# A nanobody against a Clostridioides difficile RCC1 domain protein

The target is an RCC1 domain-containing protein from Clostridioides difficile, possibly just one domain of it. The binder, a nanobody, starts out against a short strand and the loops around it.

Target sequence: GSSSYGQLGLGDTAGKRVFTRMNVENIKDVVCGKMHVVVLKNDGTVWNSGNNSNGQLGLGDTTNRNVFTKVDIDNVKDVICGSSHTFIIKNDDTVWACGLNTSGQLGLGDTTNKNVFTKVDIDNVK

Starting nanobody: EVQLVESGGGLVQAGGSLRLSCVASGITSLGDGNAWYRQPPGNERDWVATIFFDFIIYADSVKGRFTVSRDNAKNTLYLQMNSLEPEDTATYYCWDFYEQIWGQGTLVTVSS

Folding the sequences together gives this model.
């Protein structure tokens, strides 16, 4: 069913503890892909949970997370999810991507999945 | 084609309540992710709440006063707004993360 992700940042048995531990205040936005959730805080930090089999959490591995886990990136002003991939926009307007890339959906010029946020060349080198 | 239609907005006095509805059509296997956003007059759109399967999270400014719910049989997302304040005045939009579409919005005006 719909809860097959385990407790998407809610812990094993009592999800309200995960909210408390994540320090739910200062949240700017919460966006979702098909099977993962991305939290953007007002301080520019990003915290992710859910499916990570394609590296869509940007945590340097492909291990799913059932608690919201801080990503090693900062100064983020916006977040956008595709089905199995994640984009962030930093305060300097640079775009970074991770996740499924077998169809080139990250815009990086290759078809290799990325498990860390990787800078996208938005100038579309001519 | 997928459409979202918000309703339930209107003029209400501070301290009052409204229930907003967002009816979806054309969604056959809705990813269970939806959100409410609001745009105050002359300001940028602000995040209000997100629901993803059974996970629901609210912006600090509305926590304890607003409640999101969803009726999958009716393809309808709800926002129950209680203890309304003038600062809640905005056009409220629903969002579907799977289809990445907005509704047309419904205006809520809270008078003092």
């Amino acid at each position: 069913g719909s809860s097959s992700y385990g407790q998407l940042g809610l812990g094993d048995t009592a999800g309200k503890r995960v909210f408390t531990r994540m320090n739910v205040e200062n949240i700017k936005d919460v966006v979702c892909g098909k099977m993962h959730v991305v939290v953007l805080k007002n301080d520019g930090t990003v915290w992710n949970s859910g499916n990570n089999s394609n590296g869509q959490l940007g945590l340097g591995d492909t291990t799913n997370r059932n608690v919201f886990t801080k990503v090693d990136i900062d100064n983020v002003k916006d977040v956008i999810c595709g089905s199995s991939h994640t984009f962030i926009i930093k305060n300097d307007d640079t775009v970074w991507a991770c996740g499924l890339n077998t169809s080139g959906q990250l815009g990086l010029g290759d078809t290799t999945n990325k498990n860390v946020f990787t800078k996208v060349d938005i100038d579309n080198v001519k | 084609e997928v459409q979202l239609v918000e309703s339930g907005g209107g003029l209400v006095q501070a301290g009052g309540s409204l229930r907003l509805s967002c009816v979806a059509s054309g969604i056959t296997s809705l990813g269970d992710g939806n959100a409410w956003y609001r745009q105050p007059p002359g300001n940028e759109r602000d995040w209000v709440a997100t629901i993803f399967f059974d996970f629901i999270i609210y912006a600090d400014s509305v926590k304890g006063r607003f409640t999101v719910s969803r009726d999958n049989a009716k393809n309808t997302l709800y926002l129950q707004m209680n203890s309304l304040e003038p600062e809640d005045t905005a056009t409220y939009y629903c969002w579907d993360f799977y289809e990445q579409i907005w509704g047309q919005g419904t205006l809520v005006t809270v008078s003092s």

Numbering runs sequentially along each chain, not by an antibody scheme. All structures and binding changes here come from computation, and none from experiment. Each step makes substitutions in the baseline, the best binder so far.

## The CDR2 face

The binder's Thr50 rests on the target's Val30 and hydrogen-bonds to its backbone. Would you expect Thr50Ile to loosen the hold? Yes, the predicted hold is far looser, and no reliable pose emerges. Isoleucine is larger and lacks a hydroxyl, and either difference could be responsible.

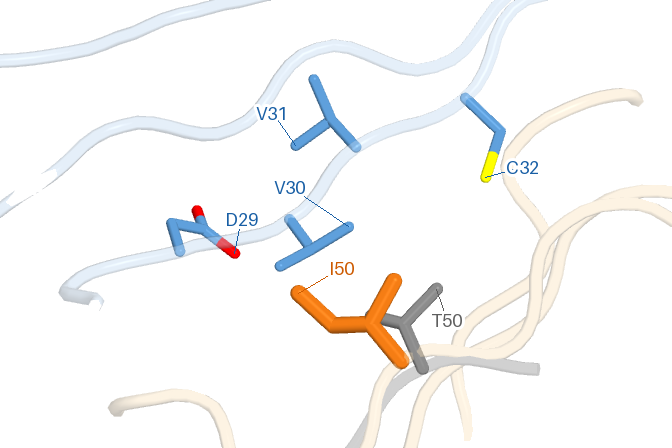
Thr50Ile overlaid on the baseline pose, with the old side chain gray, the new one orange and target residues Asp29 to Cys32 blue. In every panel, a dashed line is a polar contact in that particular model; the text counts only contacts that most of the models share.

Imagine a binder differing only by Phe55Asn, where the ring lies against the target's Leu10, Phe19 and Phe68. How would its affinity compare? It is predicted to be lower. The binder shifts, and Asn55 meets the target's Met22 instead. A small polar amide probably covers that greasy patch poorly.

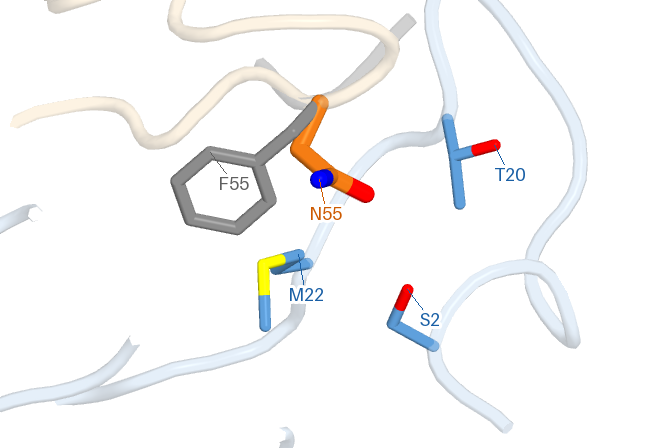
Phe55Asn near target Ser2, Thr20 and Met22, with the old binder overlaid on the new pose.

Besides Phe55, the binder has Phe52 against the target's Leu8, Cys32, Lys34, Met35 and Val37, and CDR3's Phe97 against Val31 and Cys32. What does Phe52Met + Phe55Leu + Phe97Leu do to affinity? It reduces the modelled affinity sharply, leaving no convincing pose. Removing three rings may cost too much packing, but we cannot blame any one substitution.

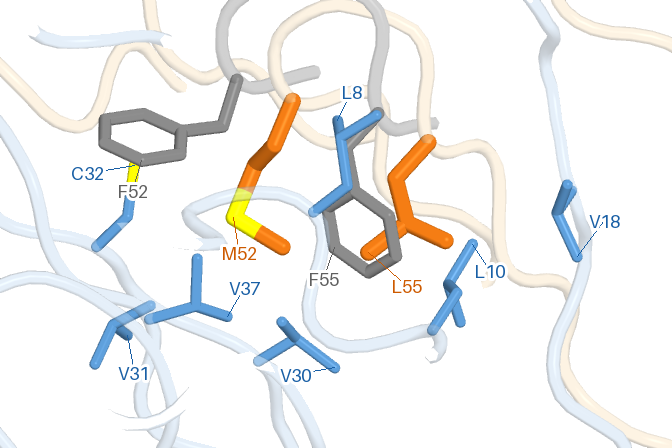
Phe52Met and Phe55Leu with target Leu8, Leu10, Cys32 and Val37.

The binder's Asp32, in CDR1, has no steady partner, while Thr50 holds the target's Val30 and Phe55 covers its hydrophobic patch. Would Asp32Asn + Thr50Gln + Phe55Trp loosen the hold? Yes, greatly, in the prediction, and the binder finds no dependable placement. Two larger side chains might crowd the interface, though their effects cannot be separated.

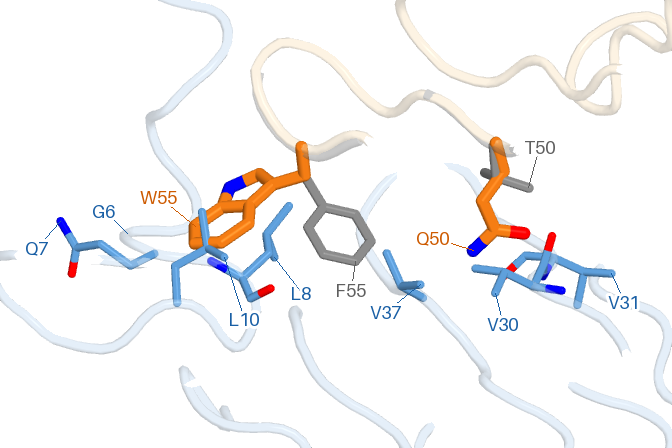
Phe55Trp and Thr50Gln overlaid on the baseline pose, near target Leu8, Leu10 and Val30.

## Along the target's Val30 and Cys32

Suppose the only change is Phe97Tyr, in the ring lying on the target's Val31 and Cys32. How would affinity compare? It is predicted to be roughly unchanged, so the baseline stays. Tyr97 keeps both contacts and hydrogen-bonds to the target's Val30 backbone, while Thr50 loses its own bond there. One bond seems to replace the other.

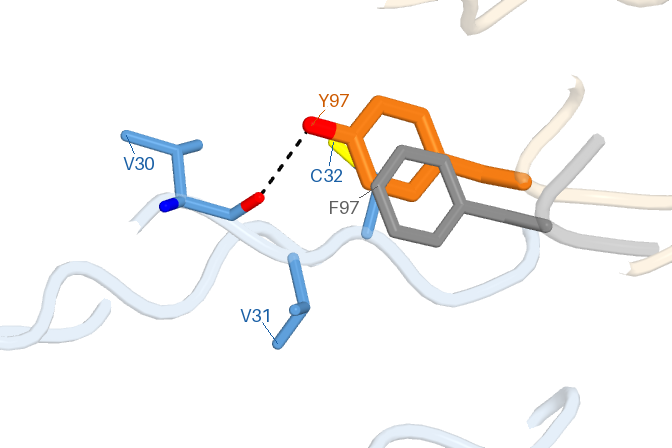
Phe97Tyr with target Val30, Val31 and Cys32.

Here is a basic question: what does Thr50Val do, swapping a hydroxyl for a methyl beside the target's Val30? It cuts predicted affinity severely. Val50 still touches Val30, but the hydrogen bond is gone, the pose shifts, and the framework's Tyr37 lets go of the target's Asp29. Since valine matches threonine in shape, the hydroxyl is probably what matters.

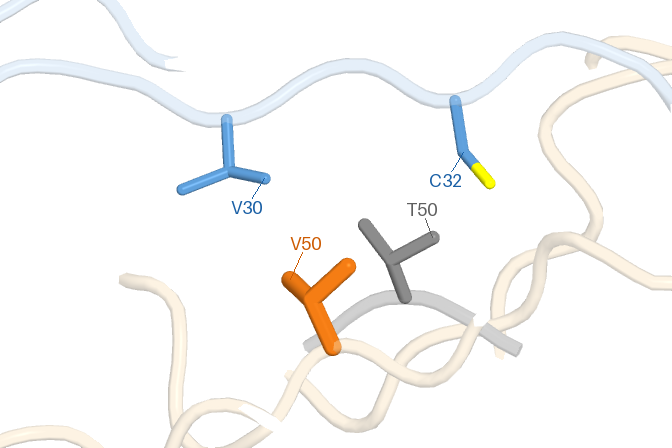
Thr50Val with target Val30 and Cys32.

Would Thr50Met + Phe52Trp + Ile56Trp loosen the hold, given that Thr50 bonds to the target's Val30, Phe52 nestles around its Cys32 and Val37, and Ile56 has no lasting contact? Yes, the computed hold is much weaker, with no trustworthy pose. The missing hydroxyl could be enough, so we learn little about either tryptophan.

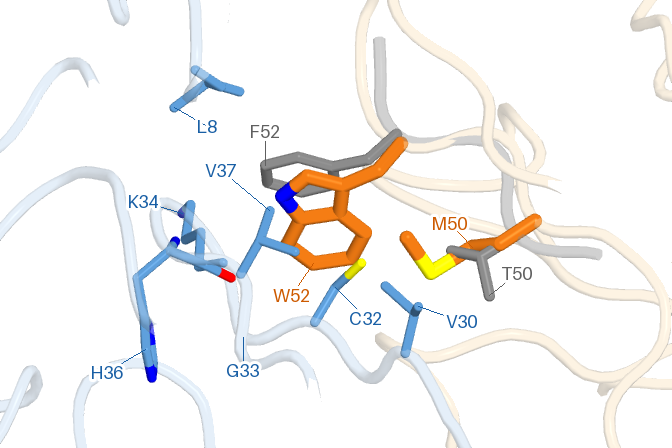
Phe52Trp and Thr50Met overlaid on the baseline pose, near target Val30, Cys32 and Val37.

Picture the binder with Gly33Ser, at a CDR1 position that makes no steady contact. How would its affinity compare? It is predicted to be higher, and this becomes the baseline. Ser33 touches the target's Cys32, and the binder's Phe55 moves off the target's Phe68 toward Gly15 and Lys16. The small side chain may fill a gap and steady a flexible loop.

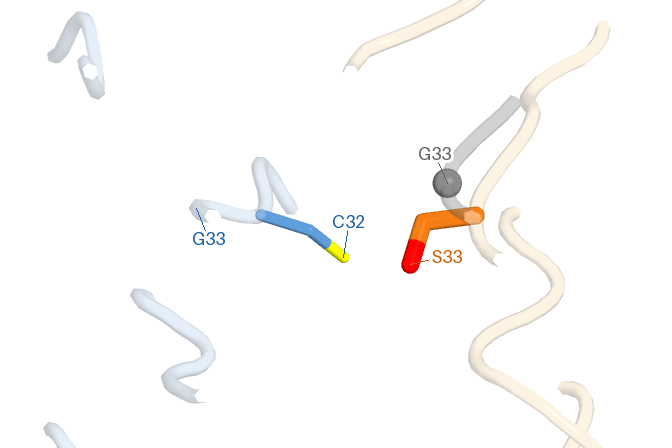
Gly33Ser with target Cys32 and Gly33.

What does Thr50Phe do to affinity, putting a ring where threonine bonds to the target's Val30 backbone? It lowers the modelled affinity drastically, and no credible pose remains. Phenylalanine cannot offer that side-chain bond and is probably too bulky as well.

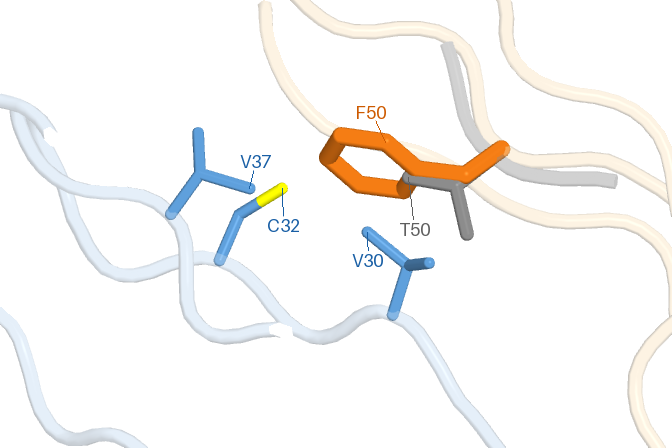
Thr50Phe overlaid on the baseline pose, near target Val30, Cys32 and Val37.

## CDR2 and the target's loops

The binder's Phe52 now touches the target's Leu8, Leu10, Cys32, Met35 and Val37; Phe53 touches Gly1 and Tyr5; Phe97 touches Val31 and Cys32. Would Phe52His + Phe53Thr + Phe97Leu loosen the hold? Yes, by a wide predicted margin, without a settled pose. Lost hydrophobic surface is a plausible cause, though this step cannot locate it.

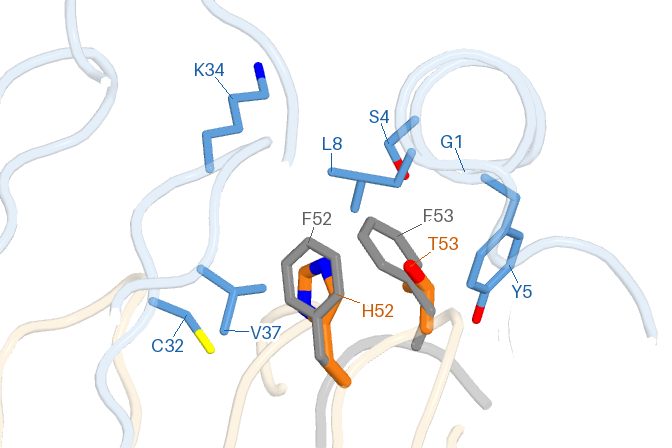
Phe52His and Phe53Thr overlaid on the baseline pose, near target Tyr5, Leu8, Cys32 and Val37.

Imagine just Phe53Leu, replacing the ring against the target's Gly1 and Tyr5. How would affinity compare? It is predicted to be lower. Leu53 touches the target's Ser4 and Tyr5, and neighbouring Phe52 loses the target's Met35. A flat ring may support this corner better than a branched chain.

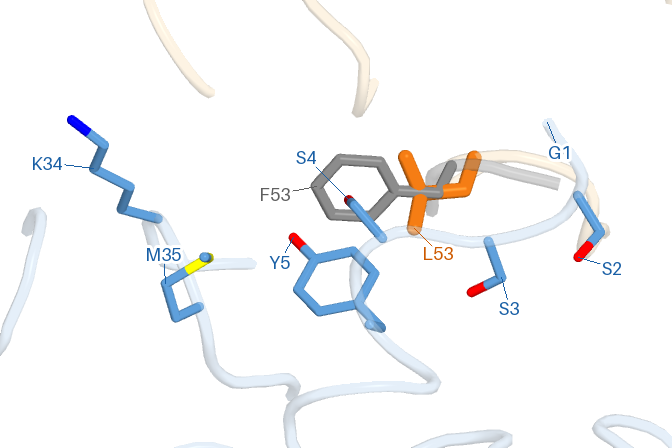
Phe53Leu with target Gly1, Ser4, Tyr5 and Met35.

The binder's Phe55 currently contacts the target's Tyr5, Gly15, Lys16 and Phe19. What does Phe55Leu alone do to affinity? It raises the predicted affinity and joins the baseline. Leu55 sits against the target's Phe19 and Phe68, Phe52 reaches its His36, and the framework's Asp60 bonds to its Asn26 backbone. Leucine stays greasy, unlike asparagine, and its smaller size may let the binder seat better. This substitution also appeared in an earlier triple, which shows how a group can mask one member's effect.

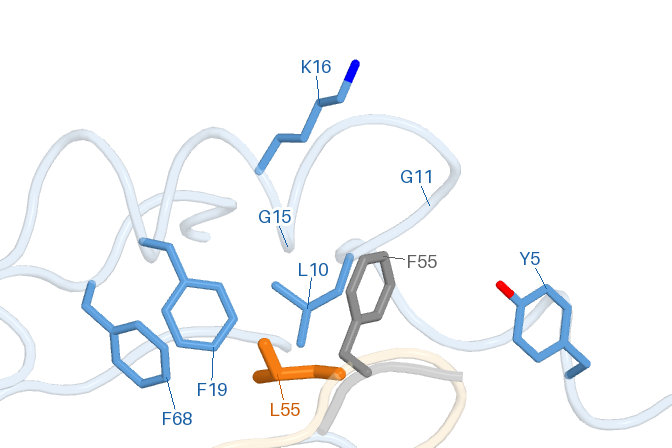
Phe55Leu with target Tyr5, Lys16, Phe19 and Phe68.

The binder's Phe53 now rests on the target's Tyr5 and Met35, Ile57 rests on Val30 and Phe68, and CDR3's Gln100 bonds to the Cys81 backbone. Would Phe53Tyr + Ile57Leu + Gln100Arg loosen the hold? No, the predicted hold tightens, and all three carry forward. Tyr53 lies against the target's Lys16 and bonds to its Lys34 backbone. Leu57 keeps only Val30, Arg100 preserves the Cys81 bond, and Leu55 loses Phe19. The new hydrogen bond is an attractive explanation, but no variant isolates it.

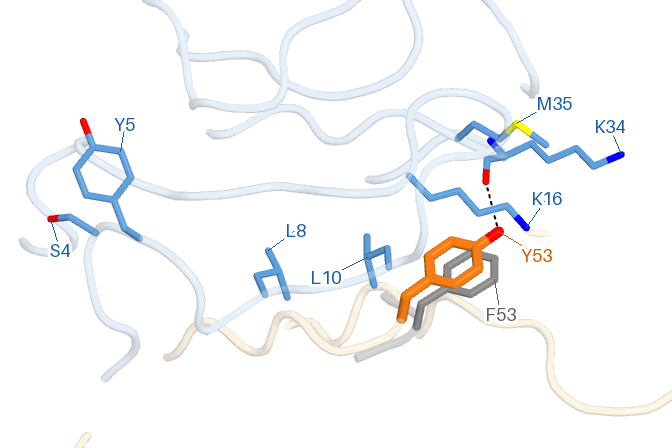
Phe53Tyr with target Tyr5, Lys16, Lys34 and Met35.

Now imagine Ser33Asn + Phe52Glu + Tyr53Ala, where Ser33 touches the target's Cys32, Phe52 touches Cys32, Met35, His36 and Val37, and Tyr53 engages Lys16 and Lys34. How would affinity compare? It is computed to be far lower, with no well-defined pose. Burying a charge and removing tyrosine's packing and hydrogen bond could both contribute.

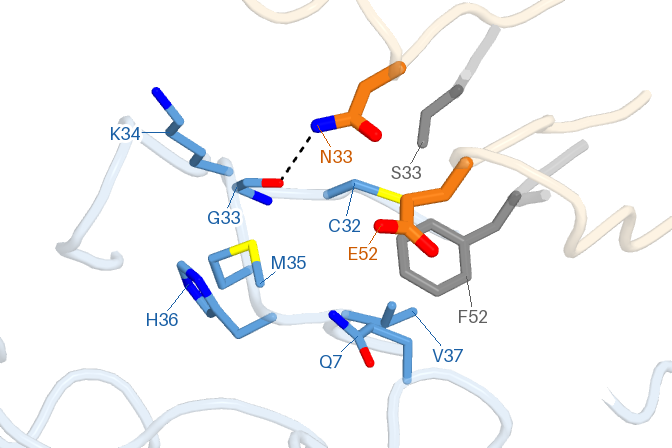
Phe52Glu and Ser33Asn with target Cys32, Met35, His36 and Val37.

## CDR3 against the strand

What does Phe97Trp do to affinity, enlarging the ring on the target's Val31 and Cys32? It reduces the predicted affinity. Trp97 keeps both contacts, but Thr50 loses its bond to the target's Val30, and the framework's Lys63 loses one to Val24. The larger ring may nudge the binder aside without, as tyrosine did, supplying a replacement bond.

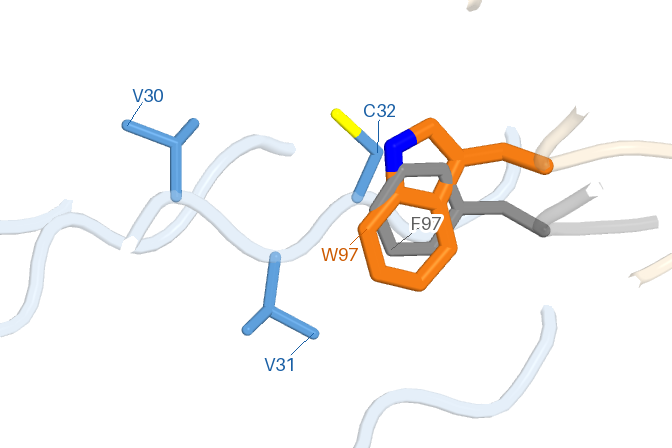
Phe97Trp with target Val30, Val31 and Cys32.

Would Phe97Glu, at that same spot on the target's Val31 and Cys32, loosen the hold? Yes, the modelled hold is much looser. Glu97 touches only Cys32, and Thr50's hydrogen bond again disappears. A carboxylate is probably a poor match for this nonpolar surface.

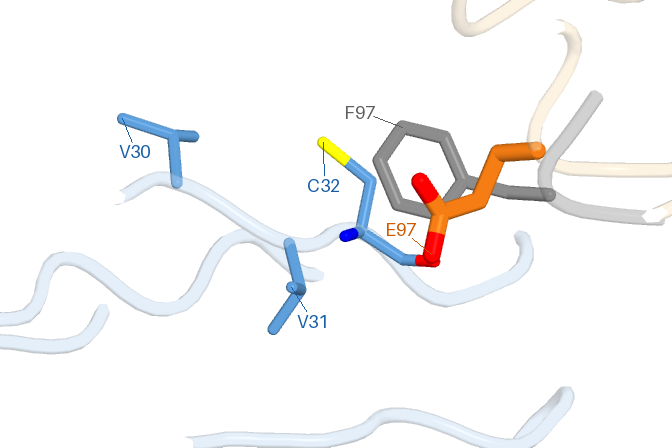
Phe97Glu with target Val30, Val31 and Cys32.

## The whole interface

The best design carries Gly33Ser + Phe53Tyr + Phe55Leu + Ile57Leu + Gln100Arg. It is predicted to bind far better than the starting nanobody, with a confidently modelled interface.

Final nanobody: EVQLVESGGGLVQAGGSLRLSCVASGITSLGDSNAWYRQPPGNERDWVATIFYDLILYADSVKGRFTVSRDNAKNTLYLQMNSLEPEDTATYYCWDFYERIWGQGTLVTVSS

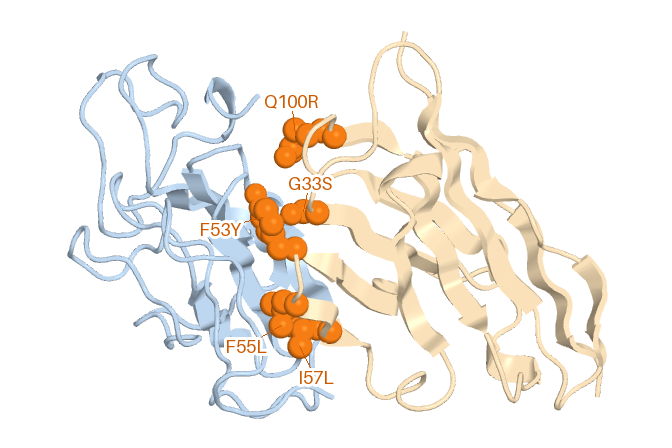
The final complex, with the target pale blue, the binder pale orange and side chains that differ from the start as orange spheres.

So what does this target want? The predictions favor a binder that covers its strand from Asp29 to Cys32 with hydrophobic side chains and hydrogen-bonds to exposed backbone. On the binder, that means threonine at 50 facing the target's Val30, phenylalanine or tyrosine at 97, and a small serine at 33. Binder Phe52, Tyr37 and Trp47 also carry the interface, although Phe52 changes only in groups and the other two go untested.

Toward the target's loops, the predictions favor a ring at binder position 53 and leucine at 55, with Tyr53, Leu57 and Arg100 supported only as a set. They argue against losing the hydroxyl at 50, putting asparagine at 55, putting tryptophan or glutamate at 97, and stripping several aromatic rings at once.